# A minibinder for ribosome-binding factor A

Target, ribosome-binding factor A from the Parcubacteria group: MSSKRINQINSLLHQKLGEIFLSEFNFPAGALVSITRAETTGDLRHAKIYLSVIPDKFSGGVLALINKRLPFLHHELMKQLVLQRIPTLHFVIDEREKKALKIEALLDRVKREEPGA

Starting binder, 84 residues: MSLEEEMVKVVKEVIKKVEEIIKKGKVKRARVRLSKLKGLKLIKEVYGLVEREGDEWVLKVHIITKDGKSIFLPEIRFPPKKLQ

A model of the two together, with the target as the first chain:
Amino acid sequence: MSSKRINQINSLLHQKLGEIFLSEFNFPAGALVSITRAETTGDLRHAKIYLSVIPDKFSGGVLALINKRLPFLHHELMKQLVLQRIPTLHFVIDEREKKALKIEALLDRVKREEPGA
Amino acid sequence: MSLEEEMVKVVKEVIKKVEEIIKKGKVKRARVRLSKLKGLKLIKEVYGLVEREGDEWVLKVHIITKDGKSIFLPEIRFPPKKLQ
């Protein structure tokens, strides 16, 4: 039973992908992107990375952007993680997490409530 | 407090730190981290990356929730005014 190791790998992938997404990716304007979970197979060869994209109309564009840069992501993970093998990444939309957030209202609240208060 | 309310609170704190960095005028790109956020029930950590793009500053925010989700907010843009 290697579930502890799988969970460690899932956490490392989640953390490093978050750092890379922040520093190296520009998602479409108006899109909120979330990594909801990572699931690595028991043989450690494949990992599904689940995404939620709001609003839904940006899902295809976000996936396309990420998929075009898969070799870059693999290379960055190889450089930054001390793992014998980096799982092949599979990015999918999380169909369980179709929540409707009011992103424009959230950003308006940040600006109207005087940034820096 | 809802997740949206916590997000508003932490984004305001990130912007405050970013404005201080911009005021000093020594960099065109900077990282900000908020951790050990007292009084928050849903958010664990917050990272910001601010970068000068032309006449604007662009802030990207990454929020990590306590249940293990990563949220990347839409870019926040503001013009550079009286930053020096």

The site on the target comprises a helix running through His14 to Ser23, a loop from Phe25 to Ala31, a strand from Leu32 to Thr36, and a C-terminal helix bearing Leu106, Leu107 and Val110. The binder lays its fourth strand along the target's strand and its first helix against the C-terminal helix.

All structures and effects here are computed, from comparisons of predicted interfaces, and none is measured. Each trial changes the binder and is judged against the current lead, initially the starting design.

## Leucine 49 to tryptophan, leucine 73 to alanine

Leu49, in the binder's second strand, rests against target Leu22, while its loop residue Leu73 meets target Leu32. The predicted effect is strongly negative. No reliable binding pose emerges. Tryptophan may crowd one hydrophobic contact and alanine may strip another, but their effects cannot be separated.

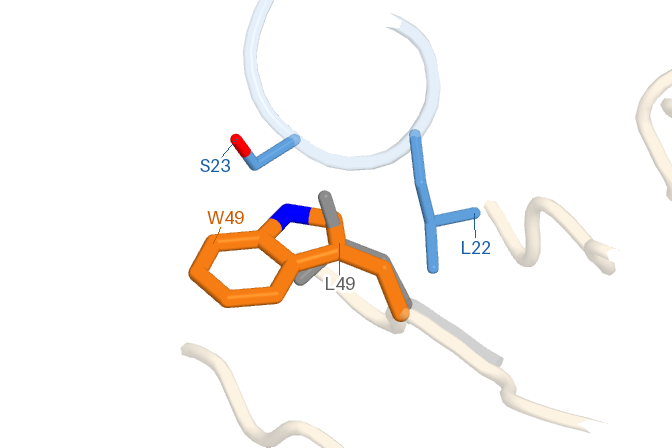
Leucine 49 to tryptophan, with the old side chain gray, the new one orange, and target Leu22 and Ser23 blue. Each close-up shows one of several predicted models, with close polar atoms joined by dashes; the discussion ignores those that don't recur across predictions.

## Glycine 68 to serine

Gly68, in the fourth strand, hydrogen-bonds through its backbone to target His14. Predicted binding is essentially unchanged, and the lead stays. Serine keeps the bond, which presumably needs no particular side chain.

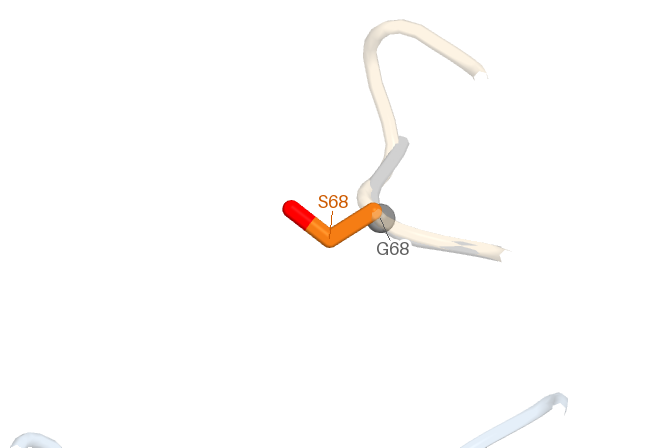
Glycine 68 to serine, with no target residue near enough to draw.

## Glutamate 19 to methionine, arginine 31 to tyrosine

Glu19, in the first helix, grazes target Pro115 and Gly116; Arg31, in the first strand, grazes target Ser23. The variant is predicted to bind more weakly. Methionine settles against Pro115 and tyrosine brushes target Leu22. These contacts do not explain the loss or show which change causes it.

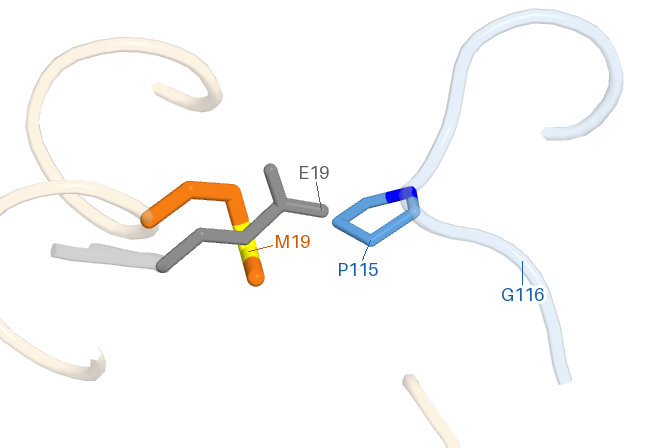
Glutamate 19 to methionine, beside target Pro115 and Gly116.

## Proline 74 to leucine

Pro74 sits in a binder loop, nestled among target Gly30, Ala31, Leu32, Ile103 and Leu107. With leucine, the design is predicted to bind much more weakly. The model finds no dependable pose, perhaps because a branched side chain fits poorly where the compact ring lay.

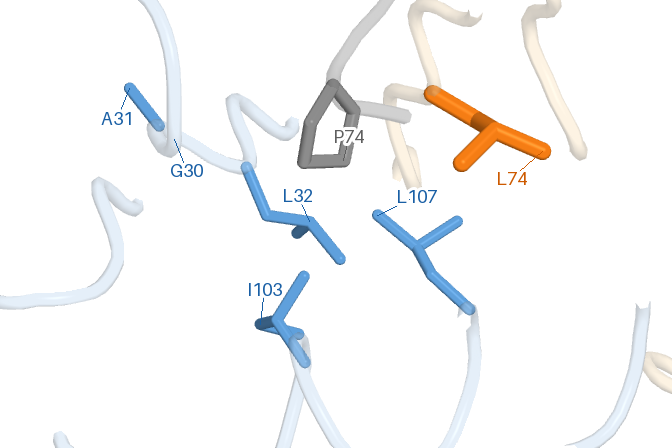
Proline 74 to leucine, overlaid on the earlier pose with target Gly30, Ala31, Leu32, Ile103 and Leu107.

## Phenylalanine 72 to tryptophan

Phe72, in the fourth strand, occupies a pocket lined by target Gly18, Phe21, Leu22, Val33 and Ile35, and pairs its backbone with Val33. This change has a large negative predicted effect. Tryptophan keeps those contacts, reaches target Ser34 and hydrogen-bonds to the Gly18 backbone, but the pose shifts. The larger ring probably fits only by displacing the binder.

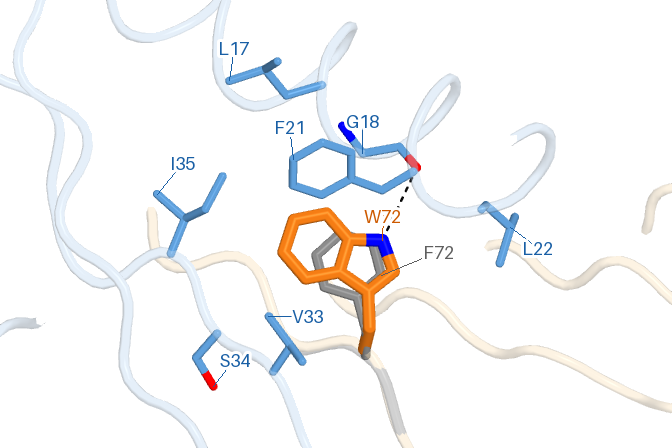
Phenylalanine 72 to tryptophan, among target Gly18, Phe21, Leu22, Val33, Ser34 and Ile35.

## Lysine 60 to arginine

From the third strand, Lys60 lies against target Leu22 and hydrogen-bonds to Asn26 and the backbones of Leu22 and Phe25. Much weaker binding is predicted. Arginine retains only the Asn26 bond, and binder Ser70 loses its backbone bond to target His14. Lysine's small ammonium group seems to suit the carbonyls at this helix end better than a broad, flat guanidinium.

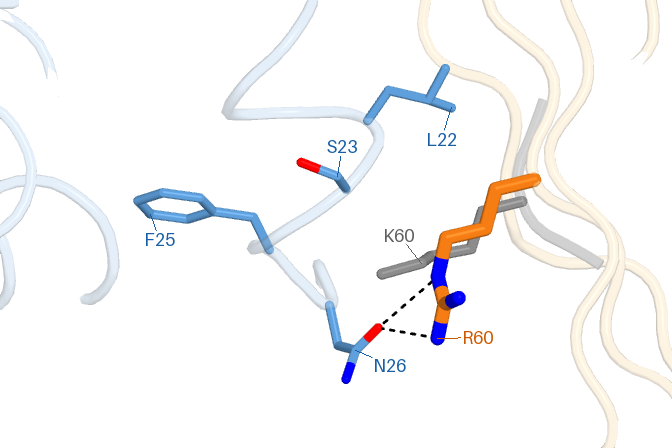
Lysine 60 to arginine, near target Leu22, Ser23, Phe25 and Asn26.

## Phenylalanine 72 to leucine

The ring of Phe72 spans the target pocket from Gly18 to Ile35. The predicted effect is negative. Leucine keeps the backbone pairing and touches Phe21, Leu22 and Val33, but not Gly18 or Ile35, suggesting an underfilled pocket. Binder Ser70 gains contact with Ile35 while losing a hydrogen bond to target His14.

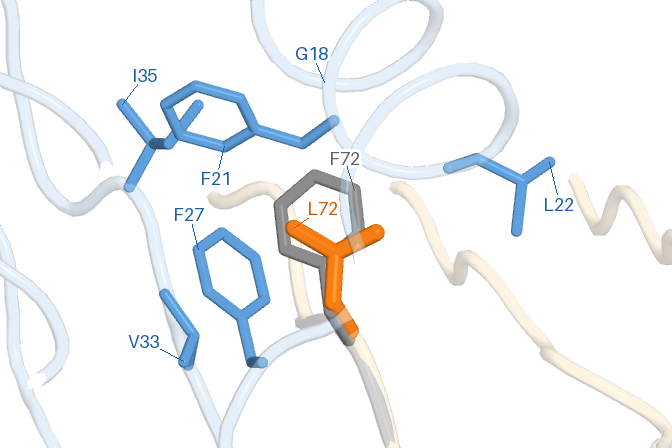
Phenylalanine 72 to leucine, among target Gly18, Phe21, Leu22, Phe27, Val33 and Ile35.

## Valine 11 to isoleucine

Val11, in the first helix, meets target Val110. Isoleucine is predicted to bind more weakly. It still touches Val110, but binder Ser70 loses its backbone bond to target His14, and binder Pro74 leaves target Leu32. The extra carbon may nudge the partners out of alignment.

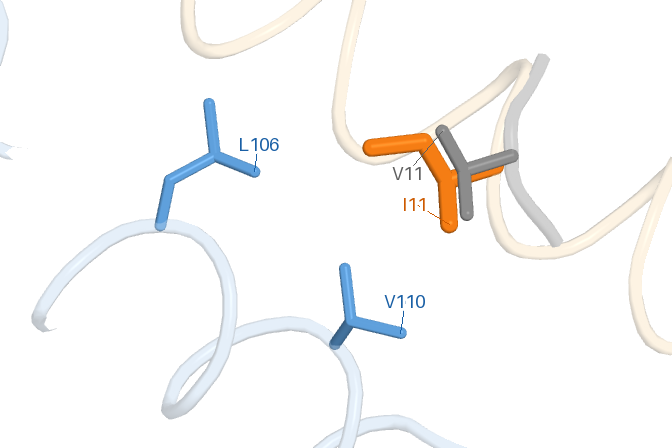
Valine 11 to isoleucine, beside target Leu106 and Val110.

## Lysine 60 to glutamate, leucine 73 to methionine

Lys60 bonds to the target's helix end around Leu22, and Leu73 leans on target Leu32. Together the changes have a strongly negative predicted effect. No credible pose remains. Glutamate cannot donate hydrogen bonds to backbone carbonyls, a plausible cause, although methionine may also contribute.

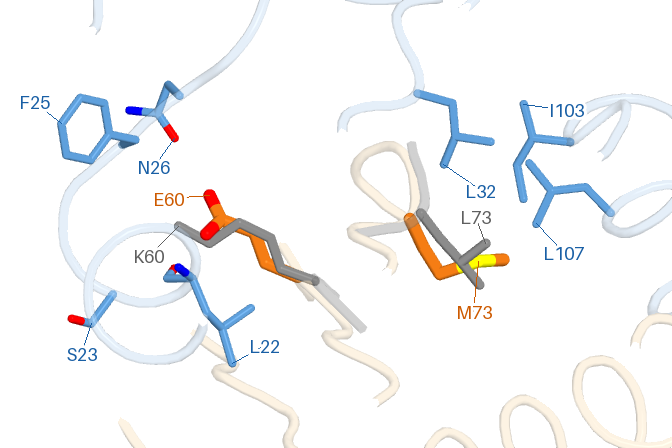
Lysine 60 to glutamate and leucine 73 to methionine, with target Leu22, Phe25, Asn26, Leu32, Ile103 and Leu107.

## Histidine 62 to glutamine

His62, in the third strand, lies over target Gly18 and Leu22. The variant is predicted to bind more tightly and becomes the current lead. Glutamine touches the same residues, so the contacts leave the gain unexplained; a flexible side chain may follow the helix surface better than a rigid ring.

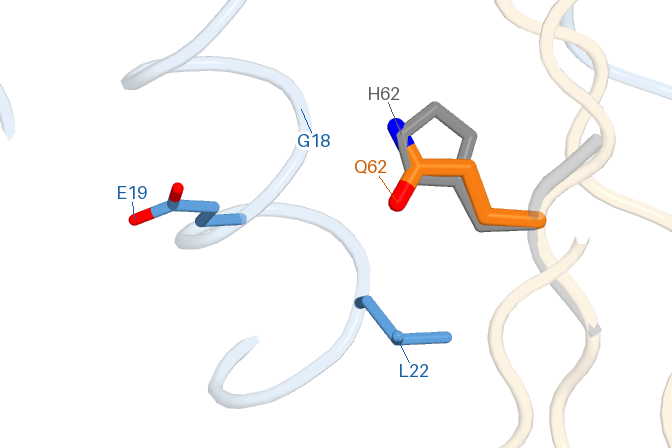
Histidine 62 to glutamine, against target Gly18, Glu19 and Leu22.

## Glutamate 19 to arginine, glutamate 75 to proline

Binder Glu19 skims target Pro115, and the binder's loop residue Glu75 skims target Asn26. The predicted effect is positive, and both changes join Gln62 in the current lead. Arginine makes no lasting contact, and proline only brushes target Phe27. Proline might stiffen the loop, or removing negative charge might suit the target's acidic tail, but neither change can be credited alone.

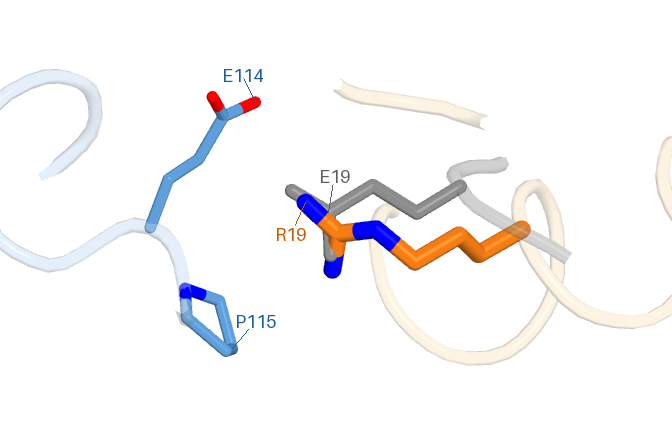
Glutamate 19 to arginine, near target Glu114 and Pro115.

## Phenylalanine 72 to tyrosine

In the current lead, Phe72 fills its pocket and also touches target Phe27. Tyrosine is predicted to bind far more weakly. It preserves these contacts and hydrogen-bonds to the backbone of target Gly18, while binder Gln62 loses touch with that glycine. As with tryptophan, the new bond apparently cannot repay adding bulk and polarity to a snug hydrophobic pocket.

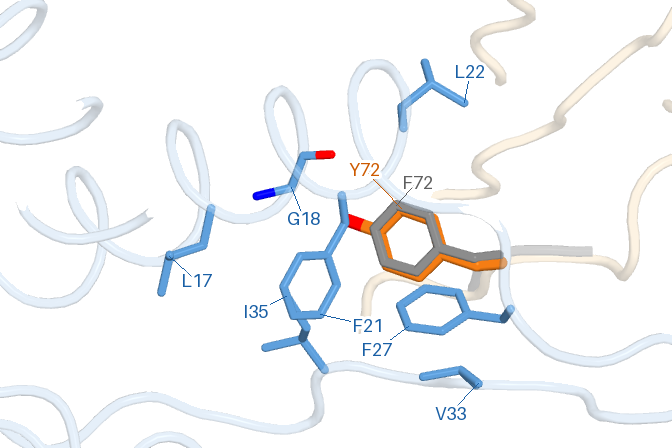
Phenylalanine 72 to tyrosine, among target Gly18, Phe21, Leu22, Phe27, Val33 and Ile35.

## Tyrosine 47 to lysine

Tyr47, in the second strand, makes glancing contact with target Leu22. The predicted effect is neutral, so the lead is kept. Lysine forms a salt bridge with target Glu19, but competition from water probably limits its value.

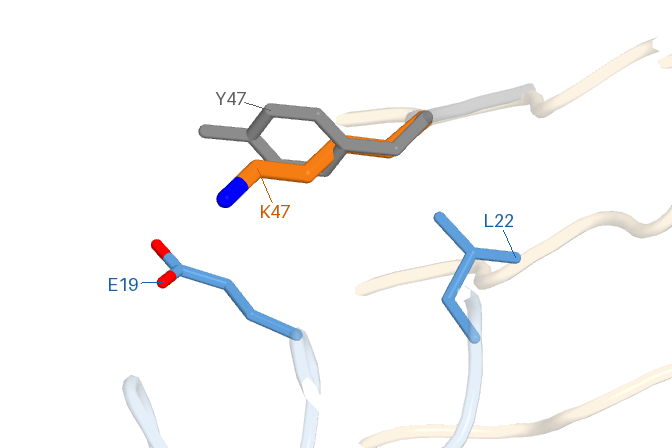
Tyrosine 47 to lysine, near target Glu19 and Leu22.

## Tyrosine 47 to lysine, phenylalanine 78 to leucine

Tyr47 skirts target Leu22, while Phe78, in the fifth strand, has no consistent target contact. Predicted binding stays level, and neither change is kept. The bridge to target Glu19 returns and Leu78 remains off the interface, so leucine appears to add nothing to the lysine variant.

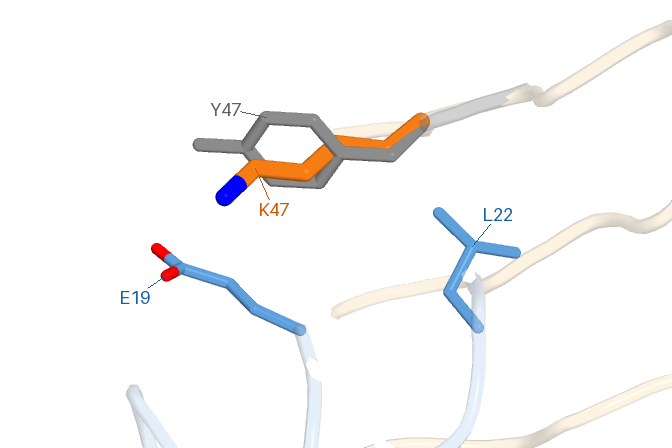
Tyrosine 47 to lysine in the paired variant, with target Glu19 and Leu22.

## Glutamate 5 to aspartate

Glu5, early in the first helix, lightly touches target Arg109. The change makes no appreciable predicted difference and is set aside. Aspartate forms a salt bridge with Arg109, probably too peripheral to matter.

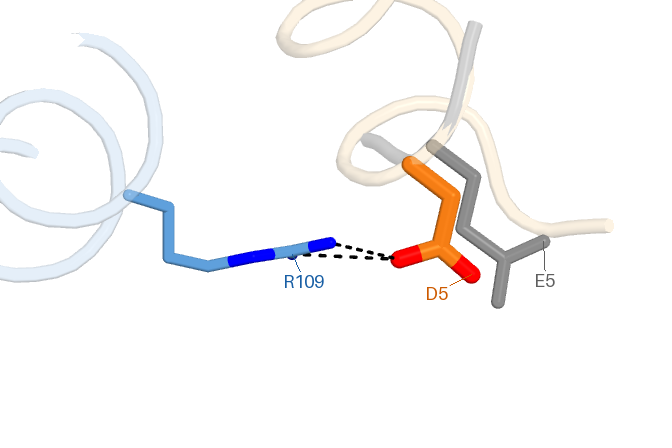
Glutamate 5 to aspartate, beside target Arg109.

## Phenylalanine 78 to leucine, lysine 82 to glutamate

Phe78 makes no regular contact, and Lys82, in the binder's tail, grazes target Glu114. The pair is predicted to bind about as well as the current lead, which stays. Neither new residue engages the target consistently, which likely explains the tolerance.

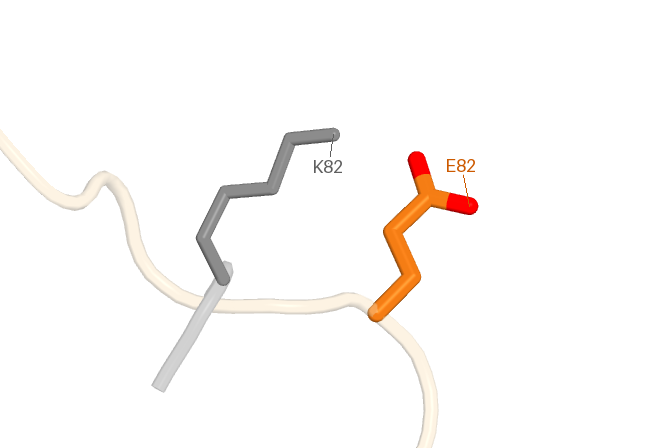
Lysine 82 to glutamate, with the old binder overlaid on the new pose and no target residue near enough to draw.

## Lysine 9 to glutamate

Lys9, in the first helix, has no persistent target contact. Reversing its charge has a negligible predicted effect, and the lead stands. Glu9 also stays clear of the target. Binder Arg19 now meets target Glu114 in a salt bridge, without evident benefit.

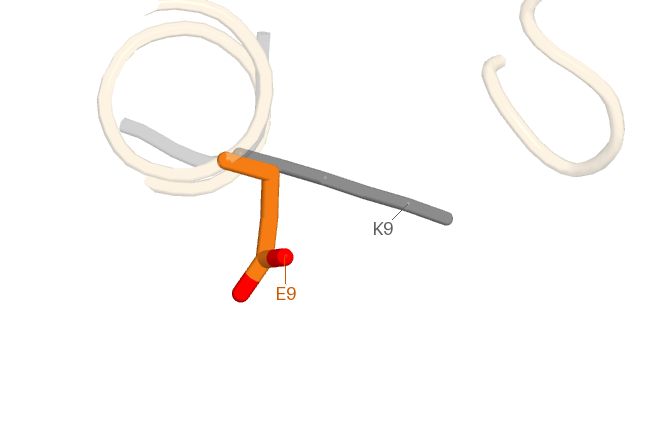
Lysine 9 to glutamate, with no target residue within drawing range.

## Proline 74 to methionine

Pro74 now contacts target Gly30, Ala31, Ile103 and Leu107. The predicted effect is neutral, and proline is retained. Methionine reaches instead to target Phe21, Leu22, Phe25 and Phe27. Binder Leu73 gains contact with target Leu106, and the backbone of binder Arg77 bonds to target Lys111; binder Leu49 and Phe72 lose target Ser23 and Leu22, respectively. Gains and losses seem to cancel, and the unbranched chain may find a fit unavailable to leucine.

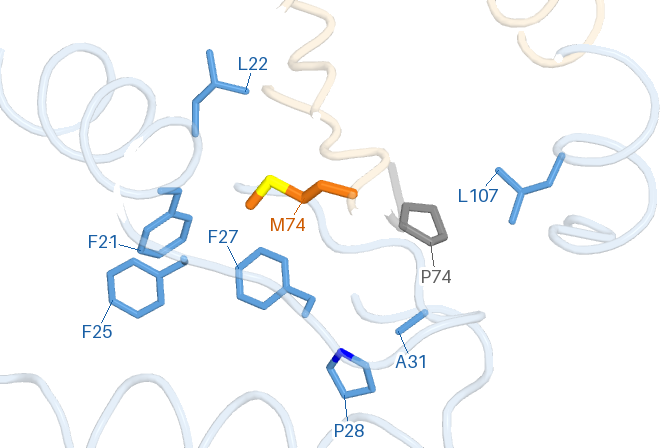
Proline 74 to methionine, with target Phe21, Leu22, Phe25, Phe27, Ala31 and Leu107.

## Serine 70 to asparagine, arginine 77 to lysine

Ser70, in the fourth strand, hydrogen-bonds to target His14 and pairs its backbone with Ile35; Arg77, in the fifth, has no stable contact. Weaker binding is predicted. Asparagine keeps those bonds, adds one to the His14 backbone and presses against both residues, while binder Gln62 loses target Gly18. Lys77 stays off the interface. Crowding at position 70 is plausible, though the changes are not separated.

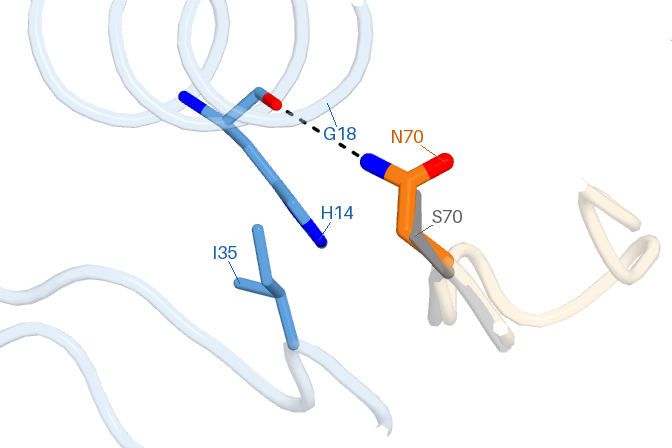
Serine 70 to asparagine, beside target His14, Gly18 and Ile35.

## The final design

The best design carries histidine 62 to glutamine, glutamate 19 to arginine and glutamate 75 to proline, and is predicted to bind much more tightly than the start, with a confidently modelled interface.

Final sequence: MSLEEEMVKVVKEVIKKVREIIKKGKVKRARVRLSKLKGLKLIKEVYGLVEREGDEWVLKVQIITKDGKSIFLPPIRFPPKKLQ

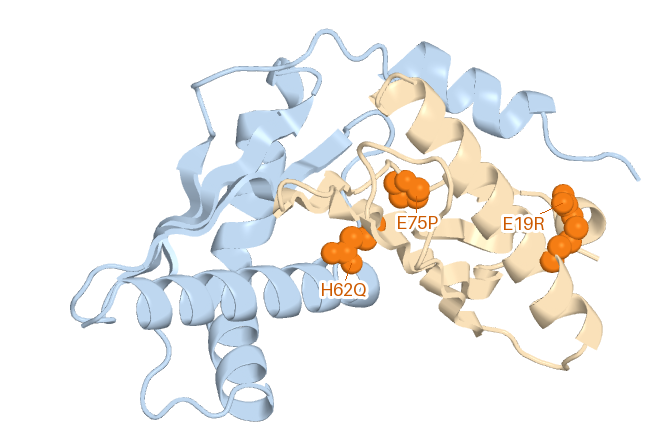
The final complex, with the target pale blue, the binder pale orange and the changed side chains as orange spheres.

## What the target asks of a binder

The predictions favor a binder strand paired with target Val33 and Ile35, with phenylalanine at position 72 filling the adjacent pocket. Leucine appears too small there, and tyrosine and tryptophan too bulky or polar. Along the target's His14–Ser23 helix, they favor lysine at binder position 60 to bond with backbone carbonyls, glutamine over histidine at 62 and, less certainly, a small serine at 70.

Toward the target's C-terminal helix, valine is preferred to isoleucine at binder position 11. Position 74 accepts proline or methionine, but not leucine. The binder's Leu49 and Leu73 supply hydrophobic contacts worth retaining, though neither is tested alone, and its Arg19 and Pro75 are supported only as a pair.

The main thing to avoid is added bulk at close-fitting positions, even when it brings a new hydrogen bond. Extra salt bridges at the rim offer little predicted gain.